# Nanobody recognition of a Leptospira helix-turn-helix protein

The target is a DNA-binding helix-turn-helix protein from Leptospira.

Target sequence: MLEGIDLEKVKTKLNHFLDSKGFIDEELRLPDFATDVGLTTHQASYYLNRYLNMSFTDFLQFHRINEVKNMIRINANFNLLNIALECGFNSPSSFHRACIKFTGKSPRDLKKDIFSNESSSNTIPQKPKTQSDSFKDVDS

Starting nanobody, numbered sequentially along its chain: QLQLVESGGGLVQAGGSMRLSCAASRNVVFYDTGWHRQAPGKQRELVAKIEFIREYYADSVKGRFTISRDNTKNTVYLQMNSLKVEDTAVYYCAARLSGDRLIYWGQGTQVTVSS

Folding the sequences together gives this model.
């Protein structure tokens, strides 16, 4: 229940949390996240589940995996476990599970695809594109 | 394999409203999702997208169109208000995993705005 809560203020604080990469802190717990977004622990759990349809664990792991992808592109010479640690994963098994869950690939296969400019064809045809694909800006 | 199916298109008078739906074959909360459109003789252009919680709109539709997602129904919506003749196009749903190069496309739905 989020009665009396300014949801636009929560969204603003959540955007700030994401921009500052608050999710790479491996010690981050739900109460800490709740404080960062101006909610109680119960309210933060409700917000994630009600508005984002995800658990706190899935929320963290999703963003951590996206940061792993970014670091692979920037720091190709670092091994995957070191990148995962920098992104807030604290075990190889949790990193491996999250990587499969959120990319469909093992960590090794993900790194291979990023470097080989993977163009795995699904059967869905591509539409004609302008110079910048609509999704290109998401990698900022 | 993600499949996307658009619906809700049709004929509408200028100034009217219409809501497009994009049904996904599985949960897309972790996908960047959006709508593109292509008018006859023009290039495809982005209309709106959601990247996690962040919504982006083309300047031509800001204030008139709203993108939303219902994660319990695996459905992405485009609410189109104050429609103009220049909004006439085939509208396509698109999705990709964040940072992935592969984009899944729907088959498109026609929107025709008459004056």
């Amino acid at each position: 229940m989020l009665e009396g809560i300014d949801l636009e203020k929560v969204k603003t604080k959540l955007n700030h949390f994401l921009d500052s990469k608050g999710f790479i802190d491996e010690e981050l717990r739900l109460p800490d996240f709740a404080t960062d977004v101006g909610l109680t622990t119960h309210q933060a759990s409700y917000y994630l589940n009600r508005y984002l349809n995800m658990s706190f664990t899935d929320f963290l792991q999703f963003h951590r995996i996206n940061e792993v992808k970014n670091m692979i592109r920037i720091n190709a010479n670092f091994n995957l476990l070191n990148i995962a640690l920098e992104c807030g994963f604290n075990s190889p098994s949790s990193f491996h599970r999250a990587c499969i869950k959120f990319t469909g690939k093992s960590p090794r296969d993900l790194k291979k695809d990023i470097f080989s400019n993977e163009s795995s064809s699904n059967t869905i045809p591509q539409k004609p594109k302008t110079q910048s694909d609509s999704f290109k800006d998401v990698d900022s | 394999q993600l499949q996307l199916v658009e619906s809700g298109g049709g004929l509408v008078q200028a100034g009217g409203s219409m809501r497009l739906s994009c049904a996904a074959s599985r949960n897309v909360v972790f996908y960047d999702t959006g709508w593109h459109r292509q008018a006859p003789g023009k290039q495809r252009e982005l209309v709106a997208k959601i990247e996690f919680i962040r919504e982006y709109y083309a300047d031509s539709v800001k204030g008139r169109f709203t993108i939303s997602r219902d994660n319990t129904k695996n459905t992405v919506y485009l609410q189109m208000n104050s429609l103009k003749v220049e909004d006439t196009a085939v509208y396509y749903c698109a999705a990709r995993l964040s940072g992935d190069r592969l984009i899944y496309w729907g088959q498109g739905t026609q929107v025709t705005v008459s004056s």

Every structure and outcome here is a computational prediction rather than a laboratory measurement.

## Design 1: G99N

Binder G99, in CDR3, only grazes target R73. Changing it to asparagine is predicted to be harmless but no improvement, so the starting sequence remains the working design. The new side chain rests against target R73, and the binder shifts to reach target S134 and S140. Added contacts alone do not ensure a better design.

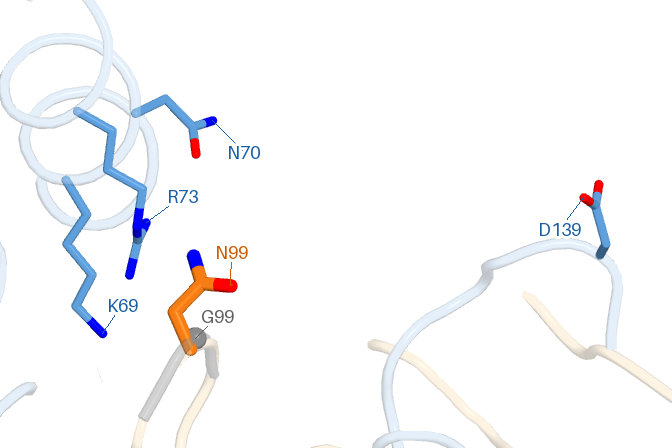
G99N near target K69, N70 and R73, with the old side chain gray, the new one orange and target residues blue. Dashes in these pictures mark polar contacts in a single prediction; the text follows the consensus of the predictions, so the two can differ.

## Design 2: D32V

In CDR1, binder D32 lies against target F135. Valine in its place is predicted to be harmful. It keeps that contact, but the binder moves: its F52 loses target F62, and its E51 approaches the like-charged target D137. These indirect costs may outweigh any benefit of a nonpolar side chain beside an aromatic ring.

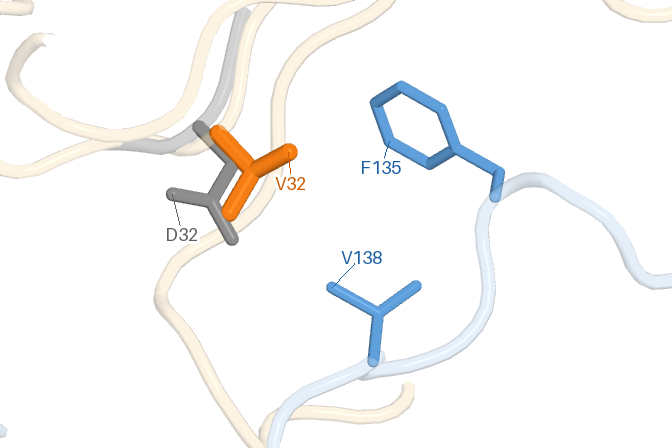
D32V beside target F135 and V138.

## Design 3: E51W

Binder E51, a CDR2 residue with no consistent target contact, becomes tryptophan. The change is predicted to be very harmful, and no reliable bound structure emerges. Lost contacts cannot explain this, though the bulky ring may crowd the interface or distort the loop.

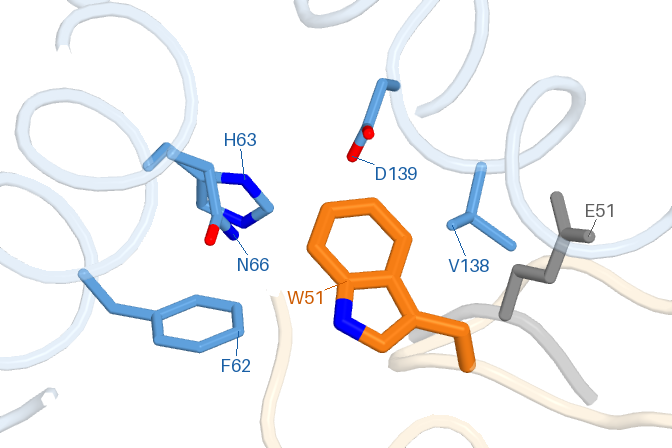
E51W with target F62, H63, N66, V138 and D139.

## Design 4: S98Q

Binder S98, in CDR3, makes a backbone hydrogen bond to target K69. Glutamine here is predicted to be helpful and enters the working design.

The backbone bond persists, while the longer side chain lies along target N66 and hydrogen-bonds to target N70. In the shifted complex, binder D100 also forms a salt bridge with target K69. Glutamine probably suits this polar stretch of helix because it has both the reach and an amide that can donate and accept hydrogen bonds.

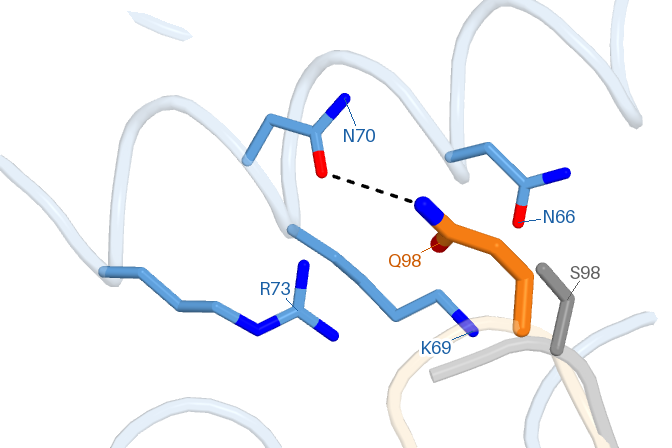
S98Q beside target N66, K69, N70 and R73.

## Design 5: R96K

In the working design, binder R96 of CDR3 has no steady partner on the target. Lysine keeps its positive charge and is predicted to be very harmful. It likewise finds no partner. As the binder shifts, its D100 loses the salt bridge to target K69 and its Q98 gains a hydrogen bond to target N66. That exchange hardly explains so large an effect; arginine's broad guanidinium group may help organize the loop.

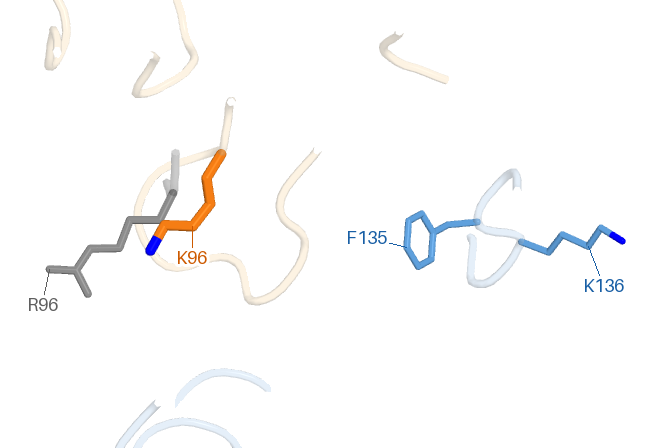
R96K near target F135 and K136.

## Design 6: I53V+G99N

Binder I53, in CDR2, touches target K11, L14 and N15 and makes a backbone hydrogen bond to K11. The backbone of binder G99 now bonds to target R73. Together, valine and asparagine are predicted to be helpful, and the working design becomes I53V+S98Q+G99N.

Both backbone bonds survive, although the shorter valine no longer reaches target N15. Binder Q98 gains a hydrogen bond to target N66, while binder D100 leaves target K69 and nears the like-charged target D113. The benefit may come from the overall repositioning, and neither change can be credited alone.

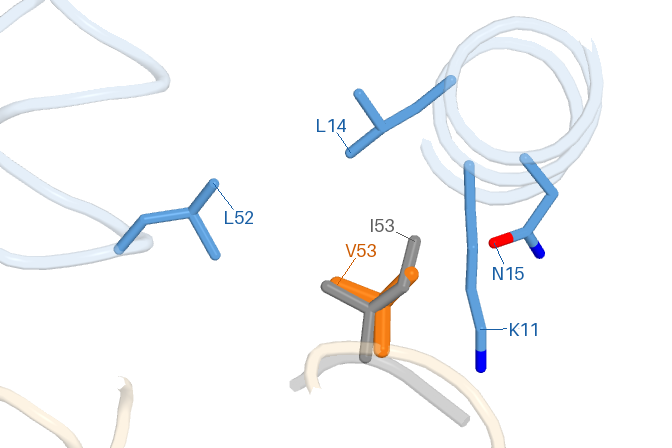
I53V with target K11, L14, N15 and L52.

## Design 7: F52L

Binder F52, in CDR2, nestles among target L14, L18, L52, M54, F59, F62 and H63. Replacing it with leucine is predicted to be severely harmful. The binder can no longer be placed with confidence. Since leucine is also hydrophobic, this largely nonpolar pocket probably needs the size and flat face of an aromatic ring.

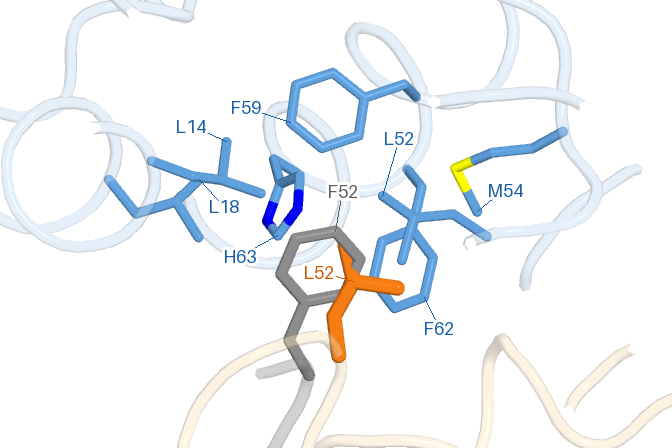
F52L among target L14, L18, L52, M54, F59, F62 and H63.

## Design 8: R54K

Binder R54, also in CDR2, rests on and hydrogen-bonds to target N15 and forms a salt bridge with target D19. The change to lysine is predicted to be very harmful. Packing and salt bridge remain, but the bond to N15 disappears, and new hydrogen bonds elsewhere, to target F135 and N70, do not compensate. Arginine's branched tip probably serves two partners at once better than lysine's single amino group can.

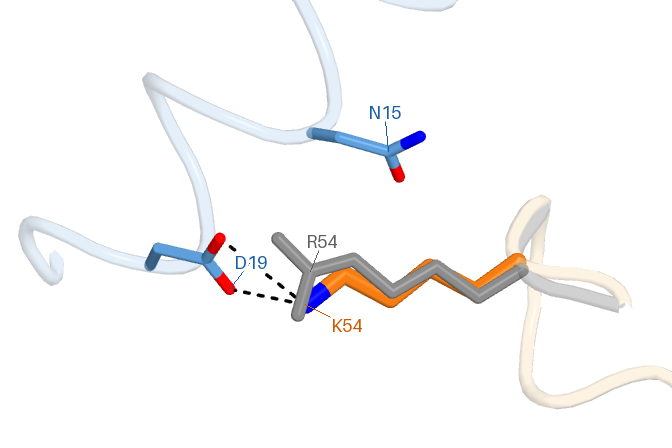
R54K beside target N15 and D19.

## Design 9: R96F+I103D

In CDR3, binder R96 now leans on target F135, which binder I103 just brushes. Phenylalanine and aspartate at these positions are predicted to be strongly harmful. Neither holds a steady target contact, and binder Q98 loses its hydrogen bond to target N70. Removing a positive charge while adding a negative one may rearrange the loop, but the two effects cannot be separated.

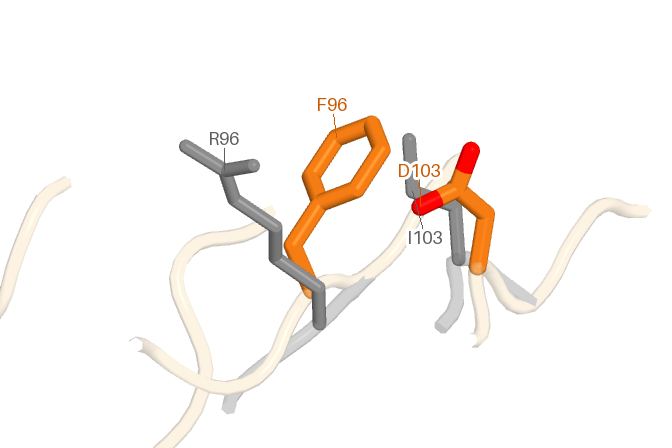
R96F+I103D, with the old binder laid onto the new pose and no target residue close enough to draw.

## Design 10: Q98N+I103L

Binder Q98 hydrogen-bonds to target N66 and N70 and, through its backbone, to target K69; binder I103 skims target F135. Changing them to asparagine and leucine is predicted to be very harmful. The bound arrangement becomes uncertain. A shorter side chain may leave the amide out of reach of the helix, though leucine could share the blame.

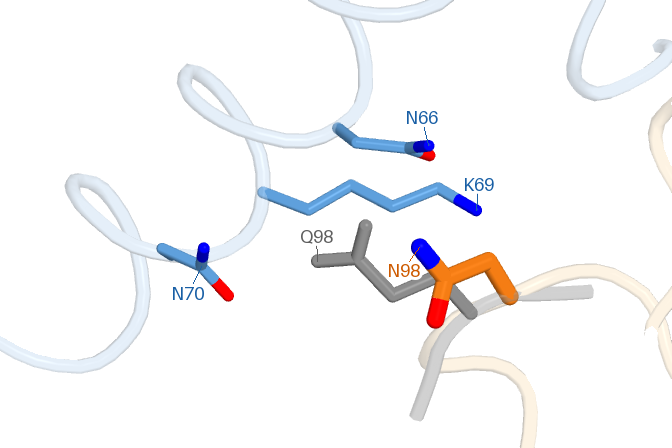
Q98N near target N66, K69 and N70.

## Design 11: R101S+L102F

Binder R101 and L102, in CDR3, make only glancing contact with target N117 and N122, respectively. Serine and phenylalanine together are predicted to be highly harmful, leaving no dependable model of the complex. Such faint contacts do not account for the result, which may instead reflect a change in loop shape.

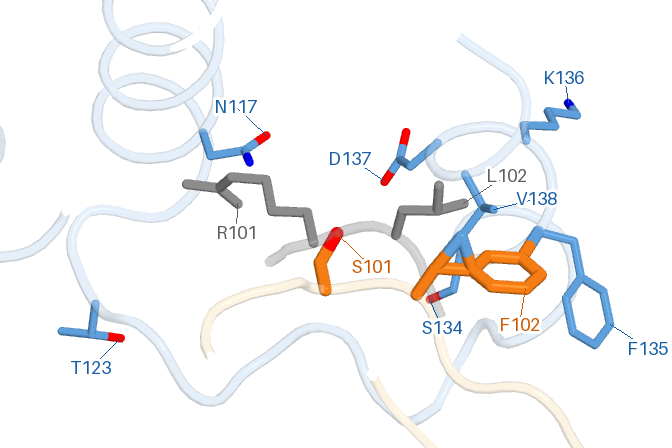
R101S+L102F with target N117, T123 and S134 through V138.

## Design 12: Q98S+L102K

This design returns binder Q98, the partner of target N66, K69 and N70, to serine and puts lysine at binder L102, which grazes target N122. The pair is predicted to be very harmful, and the binder finds no well-defined position. Losing glutamine's polar contacts plausibly contributes, in line with design 4, but lysine's share is unknown.

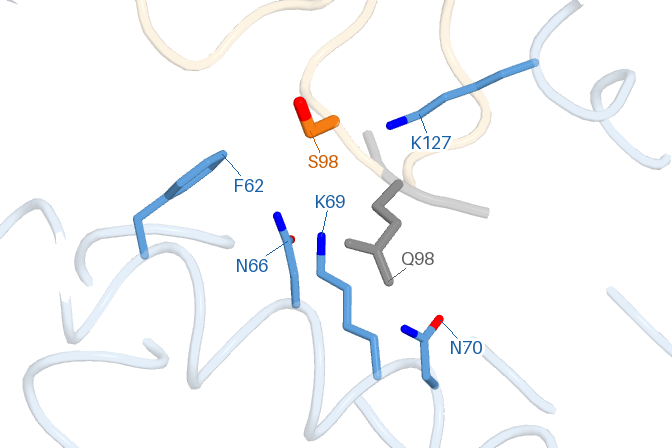
Q98S with target F62, N66, K69, N70 and K127.

## Design 13: V53W+N99D

Binder V53 sits against target K11 and L14 with a backbone bond to K11, and the backbone of binder N99 bonds to target R73. Introducing tryptophan and aspartate is predicted to be severely harmful. Without a trustworthy structure, the cause stays open. Tryptophan may be too large for this helix surface, or a second acid beside binder D100 may unsettle CDR3.

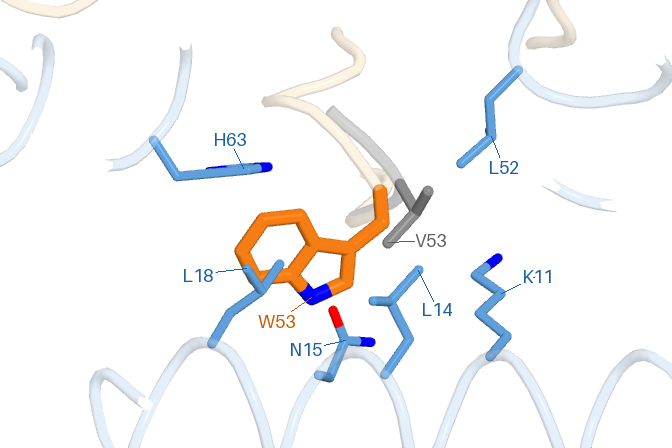
V53W, laid onto the earlier design's pose, with target K11, L14, N15, L18, L52 and H63.

## Design 14: F30D+F52I

Binder F30, in CDR1, covers target M54, F62 and F102, while binder F52 fills the adjoining pocket. Exchanging them for aspartate and isoleucine is predicted to be very harmful. No convincing complex forms in the model. The likely cause is the loss of both rings from a nonpolar surface, compounded by a charge that is costly to bury.

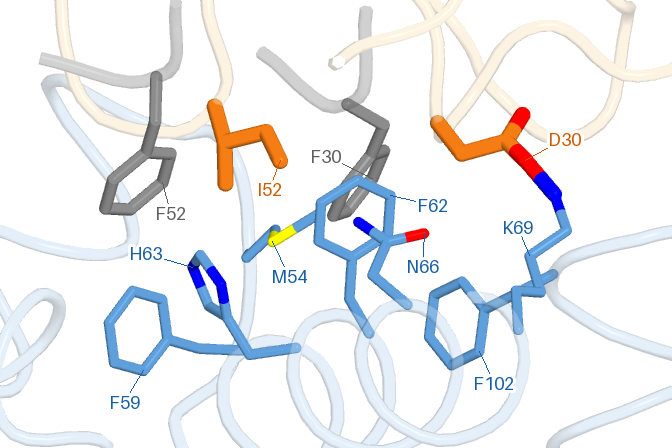
F30D+F52I with target M54, F59, F62, H63 and F102.

## Design 15: F30Y+V53I

Binder F30, on target M54, F62 and F102, becomes tyrosine, and binder V53, on target K11 and L14, reverts to isoleucine. This combination is predicted to be helpful, making F30Y+S98Q+G99N the working design.

Tyrosine keeps the same partners, with no hydrogen bond to the target evident for its hydroxyl. Isoleucine regains target N15, and binder R54 adds a hydrogen bond to that residue's backbone. A closer fit of CDR2 may explain the gain, although neither change is tested alone.

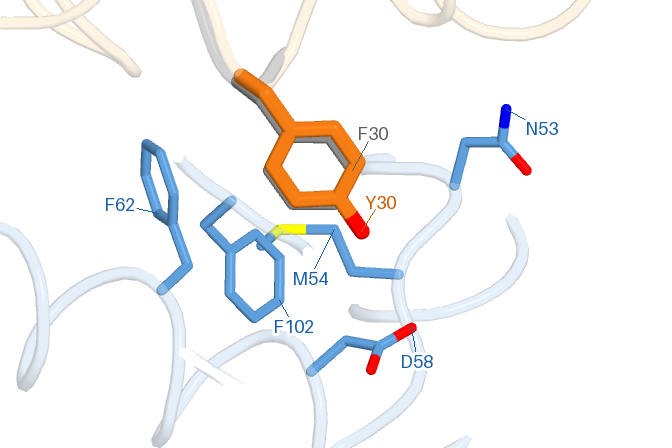
F30Y among target N53, M54, D58, F62 and F102.

## Design 16: R96Y+L97I

In CDR3, binder R96 touches target F135 and binder L97 touches target T103. Tyrosine and isoleucine in their places are predicted to be strongly harmful. Tyrosine has no steady partner, and isoleucine merely brushes target K69. The shift extends to CDR2, where binder F52 loses target L52 and binder R54 loses its bond to the backbone of target N15. These CDR3 residues may therefore help seat the whole binder.

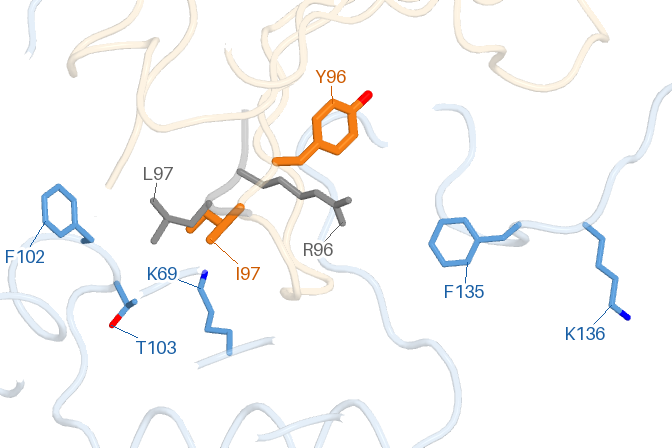
R96Y+L97I near target K69, F102, T103, F135 and K136.

## Design 17: V29R+Q98Y

Binder V29, in CDR1, rests on target M54, and binder Q98 engages target N66, K69 and N70. The change to arginine and tyrosine is predicted to be very harmful. Tyrosine retains glutamine's partners, but arginine leaves target M54 for target N53. Binder N27 loses its hydrogen bond to the N53 backbone, and binder framework residue N71 loses target Y51 and L52. Disruption of this edge may outweigh a restored salt bridge from binder D100 to target K69, though either change could be responsible.

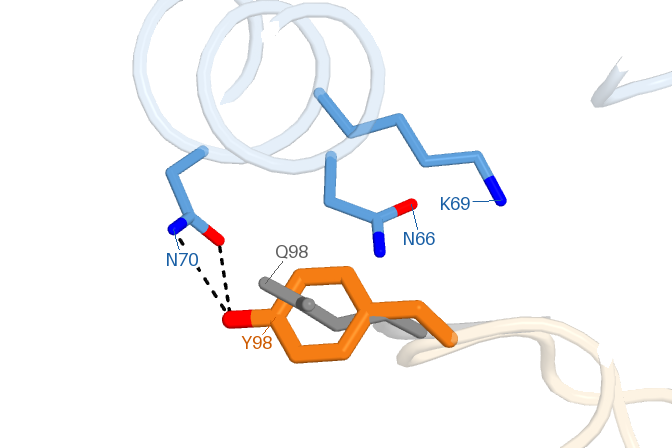
Q98Y beside target N66, K69 and N70.

## What this target wants from a binder

The best design overall is design 15, which carries F30Y+S98Q+G99N. It is predicted to be far better than the start, with a confidently modelled interface.

Final sequence: QLQLVESGGGLVQAGGSMRLSCAASRNVVYYDTGWHRQAPGKQRELVAKIEFIREYYADSVKGRFTISRDNTKNTVYLQMNSLKVEDTAVYYCAARLQNDRLIYWGQGTQVTVSS

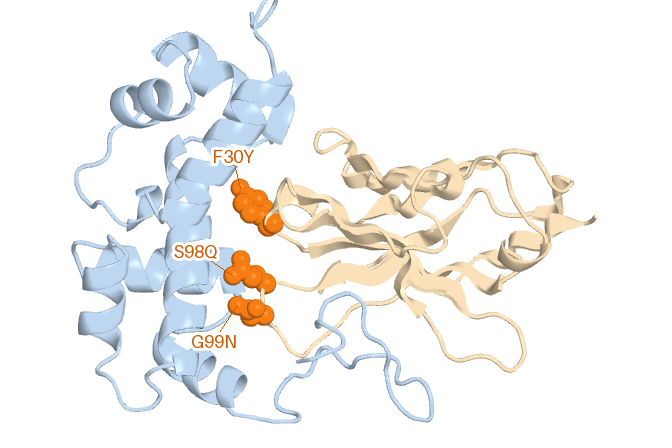
The final complex, with the target pale blue, the binder pale orange and the side chains of F30Y+S98Q+G99N as orange spheres.

The predictions favor an aromatic core: phenylalanine at binder position 52 in the pocket around target L18, F59 and F62, and a ring at binder position 30 over target M54, F62 and F102. Beside this core, they favor isoleucine or valine at binder position 53 and arginine at 54, spanning target N15 and D19.

In CDR3, they favor glutamine at 98 for the polar helix face at target N66 and N70. Binder N99 is acceptable, though it brings no gain when tried alone. They also favor keeping binder R96 and D32 despite their modest contacts and, on the weaker evidence of paired changes, binder V29, L97 and R101 through I103.

The predictions disfavor removing the core rings, placing tryptophan at binder position 51, and substituting lysine for binder R54 or R96. Against this target, preserving charge or hydrophobicity appears insufficient unless the side chain's shape and reach fit as well.